# Side-chain chemistry at the interface of a minibinder and a Roseivivax host attachment protein

The only tryptophan of the target, a host attachment protein from an unclassified Roseivivax, lies in a helix, where it offers both a broad ring and a hydrogen-bond donor.

The target sequence, possibly one domain of the protein, is: MPVTFQIIRERGLVYVSCKGHVTMTESQKAFRAYLAHPDFREGQAHLIDTADALSYGEDVGSSAQFELQARLAEAMPKGPEDLVLAYYAPTQIGQKMARAALQAWQGIPFARVLVGETEAQILDMLGFPERRFADLTDLPERADARDTR

The starting design, a three-helix minibinder of 69 residues, is: DFAEKIKNIFRELLDGDDDDDGEDGFSPSQKEFLRDFLEILDDIDDEESYRKIAIFFAIVNLIFIRFFQ

Here is the predicted structure of the unmutated complex.
Amino acid sequence: MPVTFQIIRERGLVYVSCKGHVTMTESQKAFRAYLAHPDFREGQAHLIDTADALSYGEDVGSSAQFELQARLAEAMPKGPEDLVLAYYAPTQIGQKMARAALQAWQGIPFARVLVGETEAQILDMLGFPERRFADLTDLPERADARDTR
Amino acid sequence: DFAEKIKNIFRELLDGDDDDDGEDGFSPSQKEFLRDFLEILDDIDDEESYRKIAIFFAIVNLIFIRFFQ
């Protein structure tokens, strides 16, 4: 699936993987799985891995899309813990996704949007000692680069 | 309470651009996703699920921008 997630309960962490080209049908499937997942708990940080995302609309963010996200952010109630959205964004596409999130949550005092360009950077920002996602329990190994080795 | 706030945001945006061809509104596929999302919201009655929905929509809004165009 182009959008998948995994929960690491011991770390209070939701790992979200964005891969390839995503259709609306696949996004609906991911959304339903997210809502129904038995391990979601309030206060979990979300680690959004954008390294394998291959497509990105160049006319990103109509005025209506930005208005919707801004209204949802303003309406979202403050929970007992801060909202943490951590973007692993090693590519130009990932950086565009992360910037859109920074803009959408700008000025929301309980929201923290973190952006890292390496796995070690974003894990350090989340307060984890591991240097690779694969070292977290139950995460799949990041697909090795198909580079020359 | 906040559940109704979230649902009303979607209803207002869906209603507010019925004749919006070629403007900065939602595309037909984006509107279809928002309608499906609203239907899922109507089936949910617990606060934790509504917080998960708001968080997921923050994530999906970024994916929605990327993947539905």

Every statement about binding is a prediction from a modelled interface, with structures and outcomes alike computed, not measured. Each variant is made from the running best, initially the starting design, and compared with it.

## The binder's helices and loops

The first variant, Ile6Asp/Asp36Ile, adds a charge to helix 1 and removes one from helix 2. The old residues have no assignable partners, because the starting design has no reliable placement on the target. Carrying this pair, the modelled complex appears less stable than the running best. Its placement is also uncertain, but an aspartate in place of a hydrophobic residue may disturb the helical bundle.

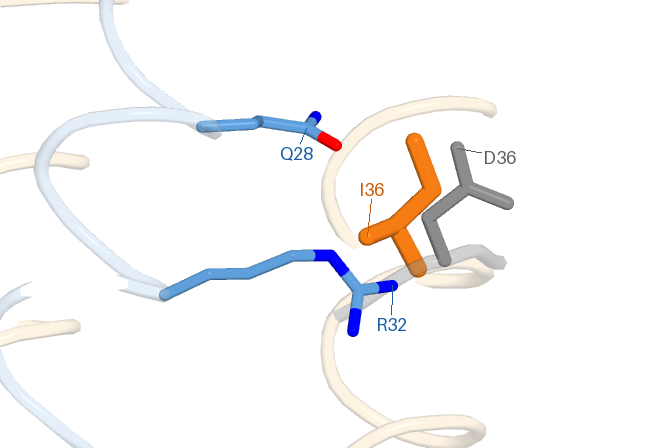
Asp36Ile is shown near target Gln28 and Arg32, with the old side chain gray, the new one orange and target residues blue. These views use one predicted model apiece and draw its polar contacts as dashes; only those that persist from model to model count as bonds in the text.

Lys52Gln neutralizes a helix 3 lysine whose partners are likewise undefined. The variant is predicted to bind less strongly than the running best. No dependable contacts emerge to explain the loss.

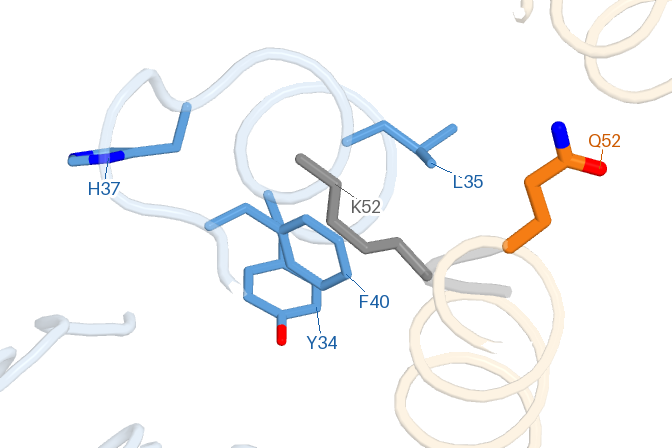
Lys52Gln is shown with target Tyr34, Leu35, His37 and Phe40.

Phe57Leu/Leu62Ile/Arg66Gln alters two hydrophobic residues of helix 3 and an arginine in the tail beyond it. Compared with the running best, it produces equivalent predicted binding and is not retained. The binder still lacks a settled position.

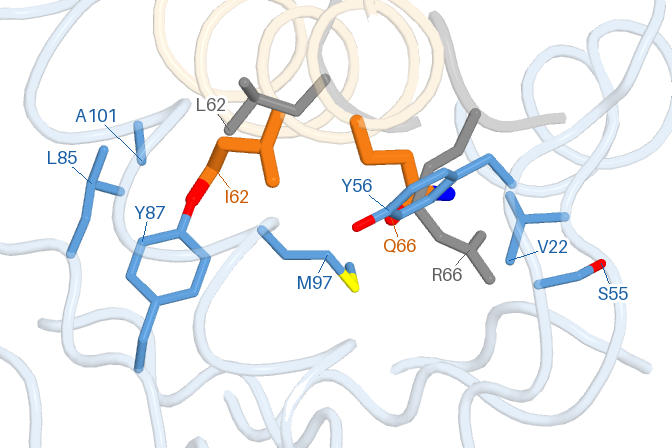
Arg66Gln and Leu62Ile appear near target Tyr56, Tyr87 and Met97, with the old binder laid onto the new pose.

Phe2Arg/Phe33Asn/Leu62Phe removes rings from helices 1 and 2 and adds one to helix 3. With these replacements, the computed complex appears about as stable as the running best, which stays unchanged. Placement remains unresolved, and neutral effects cannot be distinguished from opposing ones.

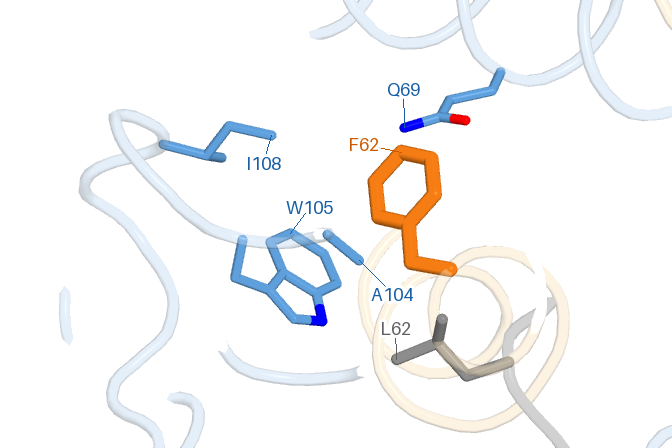
Leu62Phe appears near target Gln69, Ala104, Trp105 and Ile108, with the old binder laid onto the new pose.

Phe2Trp/Phe26Val/Ile40Ala enlarges a ring in helix 1 and shrinks side chains in the following loop and helix 2. This variant is expected to bind the target less strongly than the running best. Lost hydrophobic bulk is a possible cause, though there is no trustworthy geometry to support it.

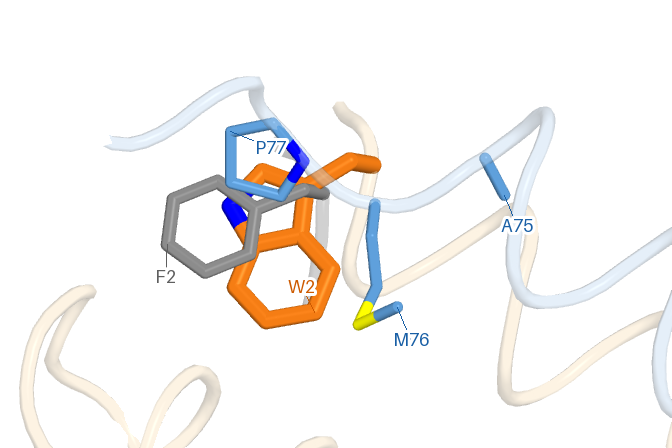
Phe2Trp is shown with target Ala75, Met76 and Pro77.

Asp45Gly/Leu62Val/Phe68Asp changes the loop before helix 3, the helix itself and the tail. It produces predicted binding comparable to that of the running best, again without a defined interface, so the starting design is kept.

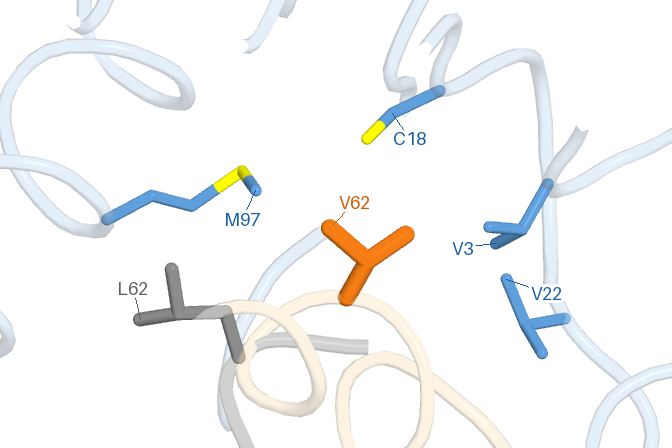
Leu62Val appears near target Val3, Cys18, Val22 and Met97, with the old binder laid onto the new pose.

## The start and middle of helix 3

Tyr50Pro/Arg51Tyr/Ala58His replaces three residues of helix 3, none with established partners. Carrying them, the modelled complex appears more stable than the running best, and the variant takes its place.

The binder now has a defined position. Its Pro50 rests against target Pro77 and Phe110. Binder Tyr51 lies among target Phe40, Glu42, Gly43, Gln44 and Leu83, hydrogen bonding to Tyr34, His46 and the Gln44 backbone. Binder His58 meets target Leu85, Tyr87, Ala101 and Trp105, with hydrogen bonds to Tyr87 and Trp105. Rings bearing polar groups plausibly suit these patches because they cover hydrophobic surface while satisfying polar atoms, and proline is generally tolerated at the start of a helix. No single replacement can be given the credit.

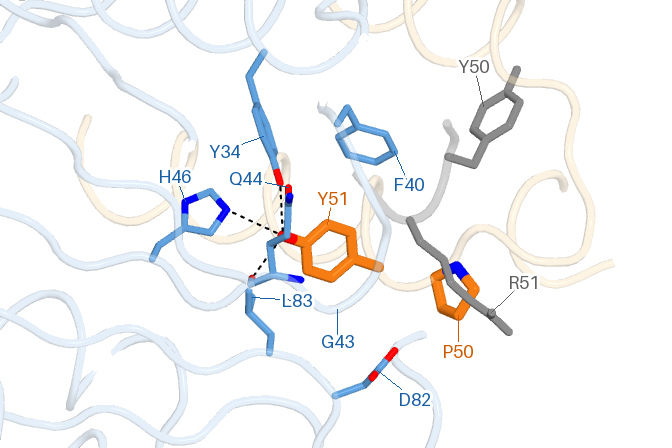
Arg51Tyr and Tyr50Pro are shown with target Tyr34, Phe40, Gln44, His46 and Leu83.

Glu48Arg reverses a charge in the loop just before helix 3, where the glutamate grazes target Glu42. The variant is predicted to bind less strongly than the running best, and its placement becomes uncertain. Simple charge pairing would favor arginine near a glutamate, so that contact does not explain the result.

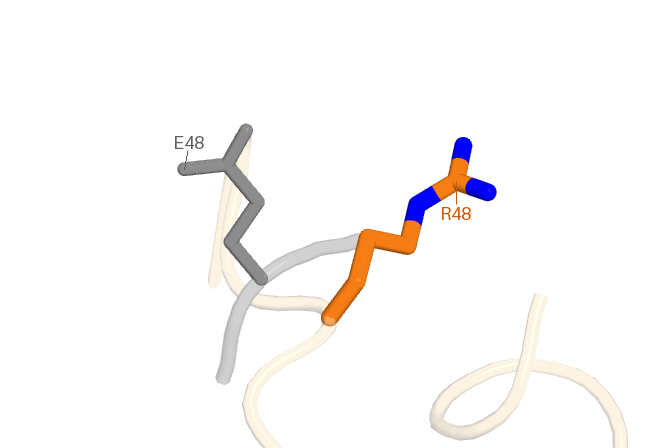
Glu48Arg is shown with the variant laid onto the earlier pose, where no target residue is close enough to draw.

## Helix 1

Leu13Phe replaces a helix 1 leucine that touches target Leu68. Compared with the running best, it produces tighter predicted binding and is carried forward. The ring keeps target Leu68 and also reaches Glu67, suggesting that a broader side chain covers this target helix better. Elsewhere, binder Phe37 shifts from target Phe31 to Met24, and binder Phe67 leaves target Phe66.

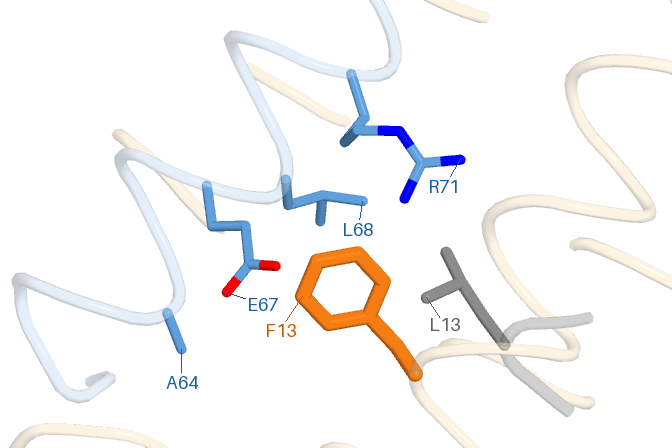
Leu13Phe is shown with target Ala64, Glu67, Leu68 and Arg71.

## The body of helix 3, helix 2 and the long loop

Leu62Val, now made alone, shortens a helix 3 side chain lying against target Tyr56 and Met97. With valine, the computed complex appears about as stable as the running best, and leucine is kept. Valine retains target Tyr56 and exchanges Met97 for Ala100 and Ala101, while binder Ile53 loses target Met76. These hydrophobic gains and losses probably balance.

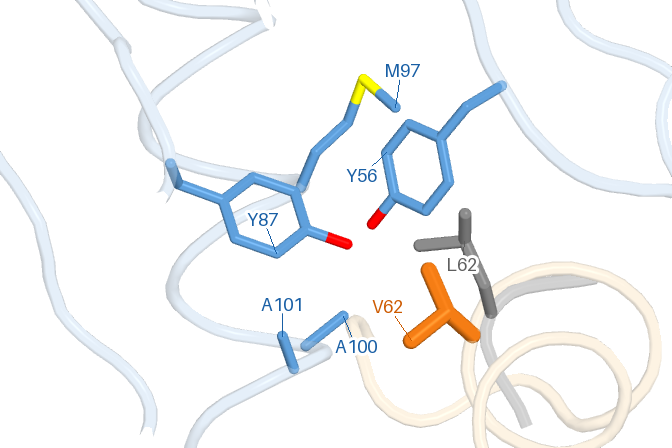
Leu62Val is shown with target Tyr56, Tyr87, Met97, Ala100 and Ala101.

Glu23Gln/Phe26Tyr alters the long loop between helices 1 and 2, where the glutamate has no steady partner and the phenylalanine contacts target Ala64 and Leu68. The variant is expected to bind far less strongly than the running best, and it can no longer be placed reliably. A hydroxyl may be unwelcome on this nonpolar patch. The earlier variant containing Phe26Val also fares worse, consistent with a preference for phenylalanine, but neither isolates the position.

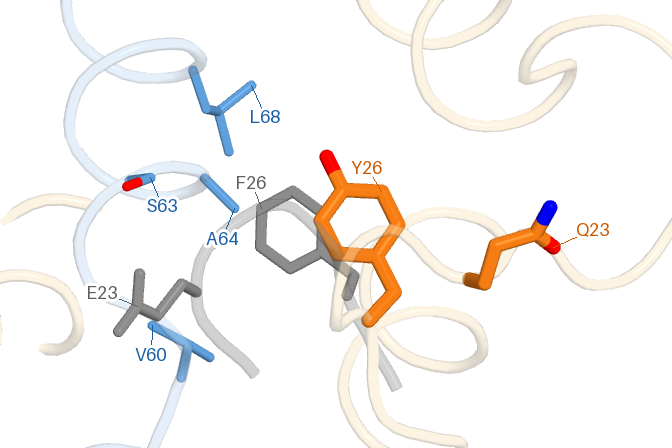
Phe26Tyr and Glu23Gln appear near target Val60, Ser63, Ala64 and Leu68, with the variant laid onto the earlier pose.

Asn61Ala removes an amide from helix 3, where it touches target Ala104. Relative to the running best, it produces much looser predicted binding. The alanine contacts target Trp105 instead. Binder Lys5 and Ile55 gain target Ala75 and Tyr34, respectively, while binder Ile44, Pro50 and Phe57 lose target Leu35, Phe110 and Ala104. Such scattered changes suggest that the asparagine helps set the seating of the whole binder.

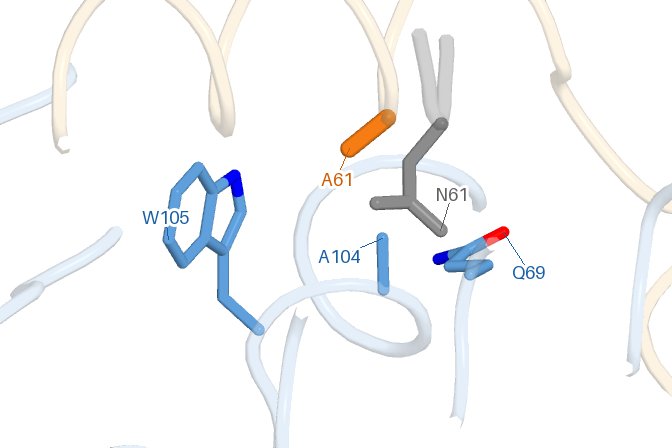
Asn61Ala is shown with target Gln69, Ala104 and Trp105.

Glu39Lys/Lys52Arg/Ile63Phe spans helices 2 and 3. The glutamate brushes target Arg32, the lysine lies along target Leu35 and Phe40, and the isoleucine touches target Met24 while sharing a backbone hydrogen bond with target Glu58. Carrying all three replacements, the modelled complex appears far less stable than the running best and loses its defined arrangement. Repulsion from target Arg32 or crowding by either larger helix 3 side chain could be responsible.

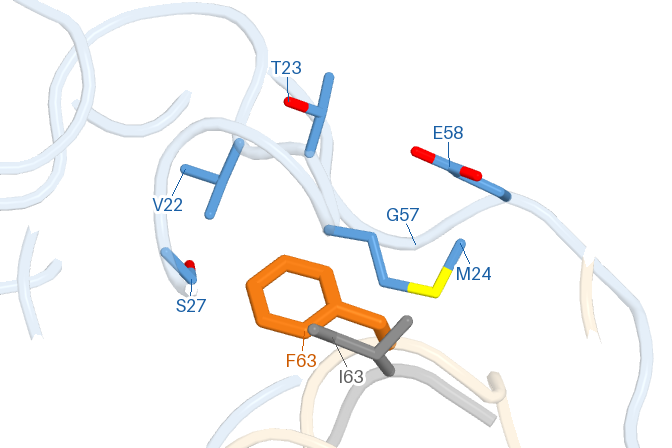
Ile63Phe is shown with target Met24, Ser27, Gly57 and Glu58.

Phe57Tyr adds a hydroxyl to a helix 3 ring surrounded by target Leu72, Ala73, Met76, Ala104, Trp105 and Ile108. The variant is predicted to bind more strongly than the running best and succeeds it. Tyrosine keeps all these neighbors and hydrogen bonds to target Gln69 and the Ala104 backbone, so the gain probably comes from finding polar partners without sacrificing its packing. Binder Phe67 also gains target Phe66, Gln69 and Gln103, although binder His58 stops packing against target Trp105.

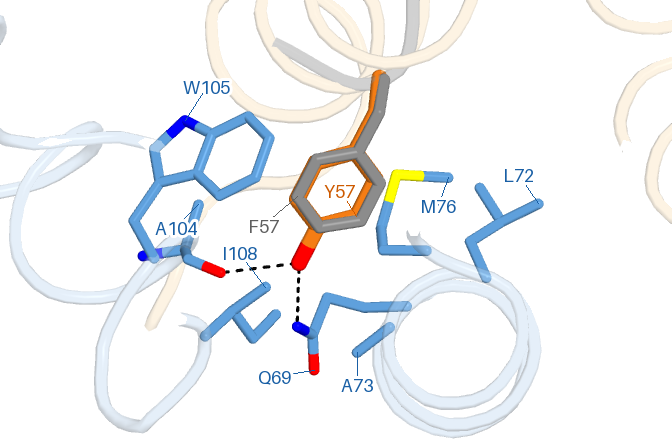
Phe57Tyr is shown with target Gln69, Leu72, Met76, Ala104 and Trp105.

## The tail and helix 1

Phe68Asp, now made alone, replaces a tail ring that only skims target Gly61 and Gln103. Compared with the running best, it produces equivalent predicted binding and is not retained. The aspartate touches target Lys96, while binder Ile65 gains target Phe66 and binder Arg66 gains target Gly57. The lightly engaged ring may have little to lose here.

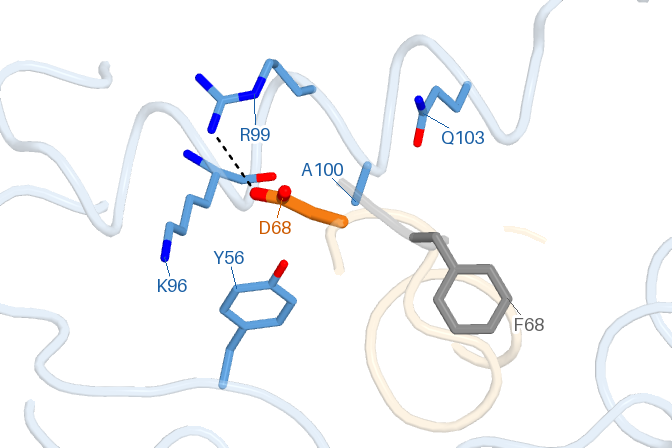
Phe68Asp appears near target Tyr56, Lys96, Arg99 and Gln103, with the old binder laid onto the new pose.

Ile6Phe/Phe67Ser replaces a helix 1 isoleucine touching target Leu72 and Met76, and a tail phenylalanine touching target Phe66, Gln69 and Gln103. With this pair, the computed complex appears more stable than the running best, and both replacements are kept.

Binder Phe6 adds target Ala75 to the existing partners, while binder Ser67 lies against target Gly57 and Glu58, hydrogen bonding to the latter's backbone. Binder Arg66 gains a backbone hydrogen bond to target Tyr56 and contact with Ala100. Binder His58 again packs against target Trp105, and binder Ile53 loses target Met76. Broader helix packing and a repositioned tail may both contribute, but their effects cannot be separated.

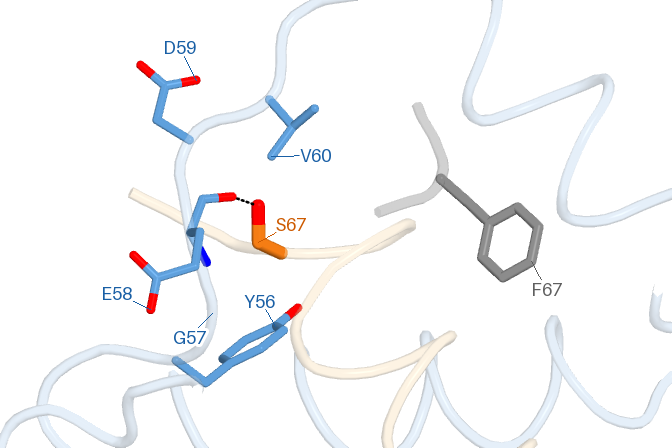
Phe67Ser appears near target Tyr56, Gly57, Glu58, Asp59 and Val60, with the old binder laid onto the new pose.

## The whole interface

The best design overall carries Ile6Phe/Leu13Phe/Tyr50Pro/Arg51Tyr/Phe57Tyr/Ala58His/Phe67Ser. It is predicted to bind far better than the starting design, through a confidently modelled interface.

Its sequence is: DFAEKFKNIFREFLDGDDDDDGEDGFSPSQKEFLRDFLEILDDIDDEESPYKIAIFYHIVNLIFIRSFQ

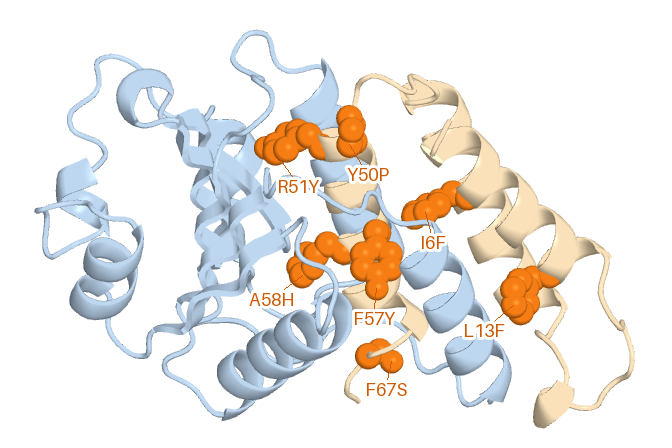
The final complex is shown with the target pale blue, the binder pale orange and side chains that differ from the start as orange spheres.

The predictions favor a binder anchored by helix 3, with rings that both pack and hydrogen bond: Tyr51 toward target Tyr34 and His46, Tyr57 toward target Gln69 and Ala104, and His58 toward target Tyr87 and Trp105. Of these, only Tyr57 is tested alone; the others arrive with binder Pro50. Along the target surface from Glu67 to Met76, the predictions favor phenylalanine at binder position 13 and, less certainly, at 6, which arrives together with a small polar residue at 67. Binder position 62 accepts leucine or valine, and 68 tolerates aspartate, at least before the tail shifts.

The predictions argue most clearly against reducing binder Asn61 to alanine, and also against arginine at 48 and, in the starting design, glutamine at 52. On the weaker evidence of combined replacements, they favor keeping binder Phe26 and Ile63, and avoiding a negative charge at position 6 or a positive one beside target Arg32.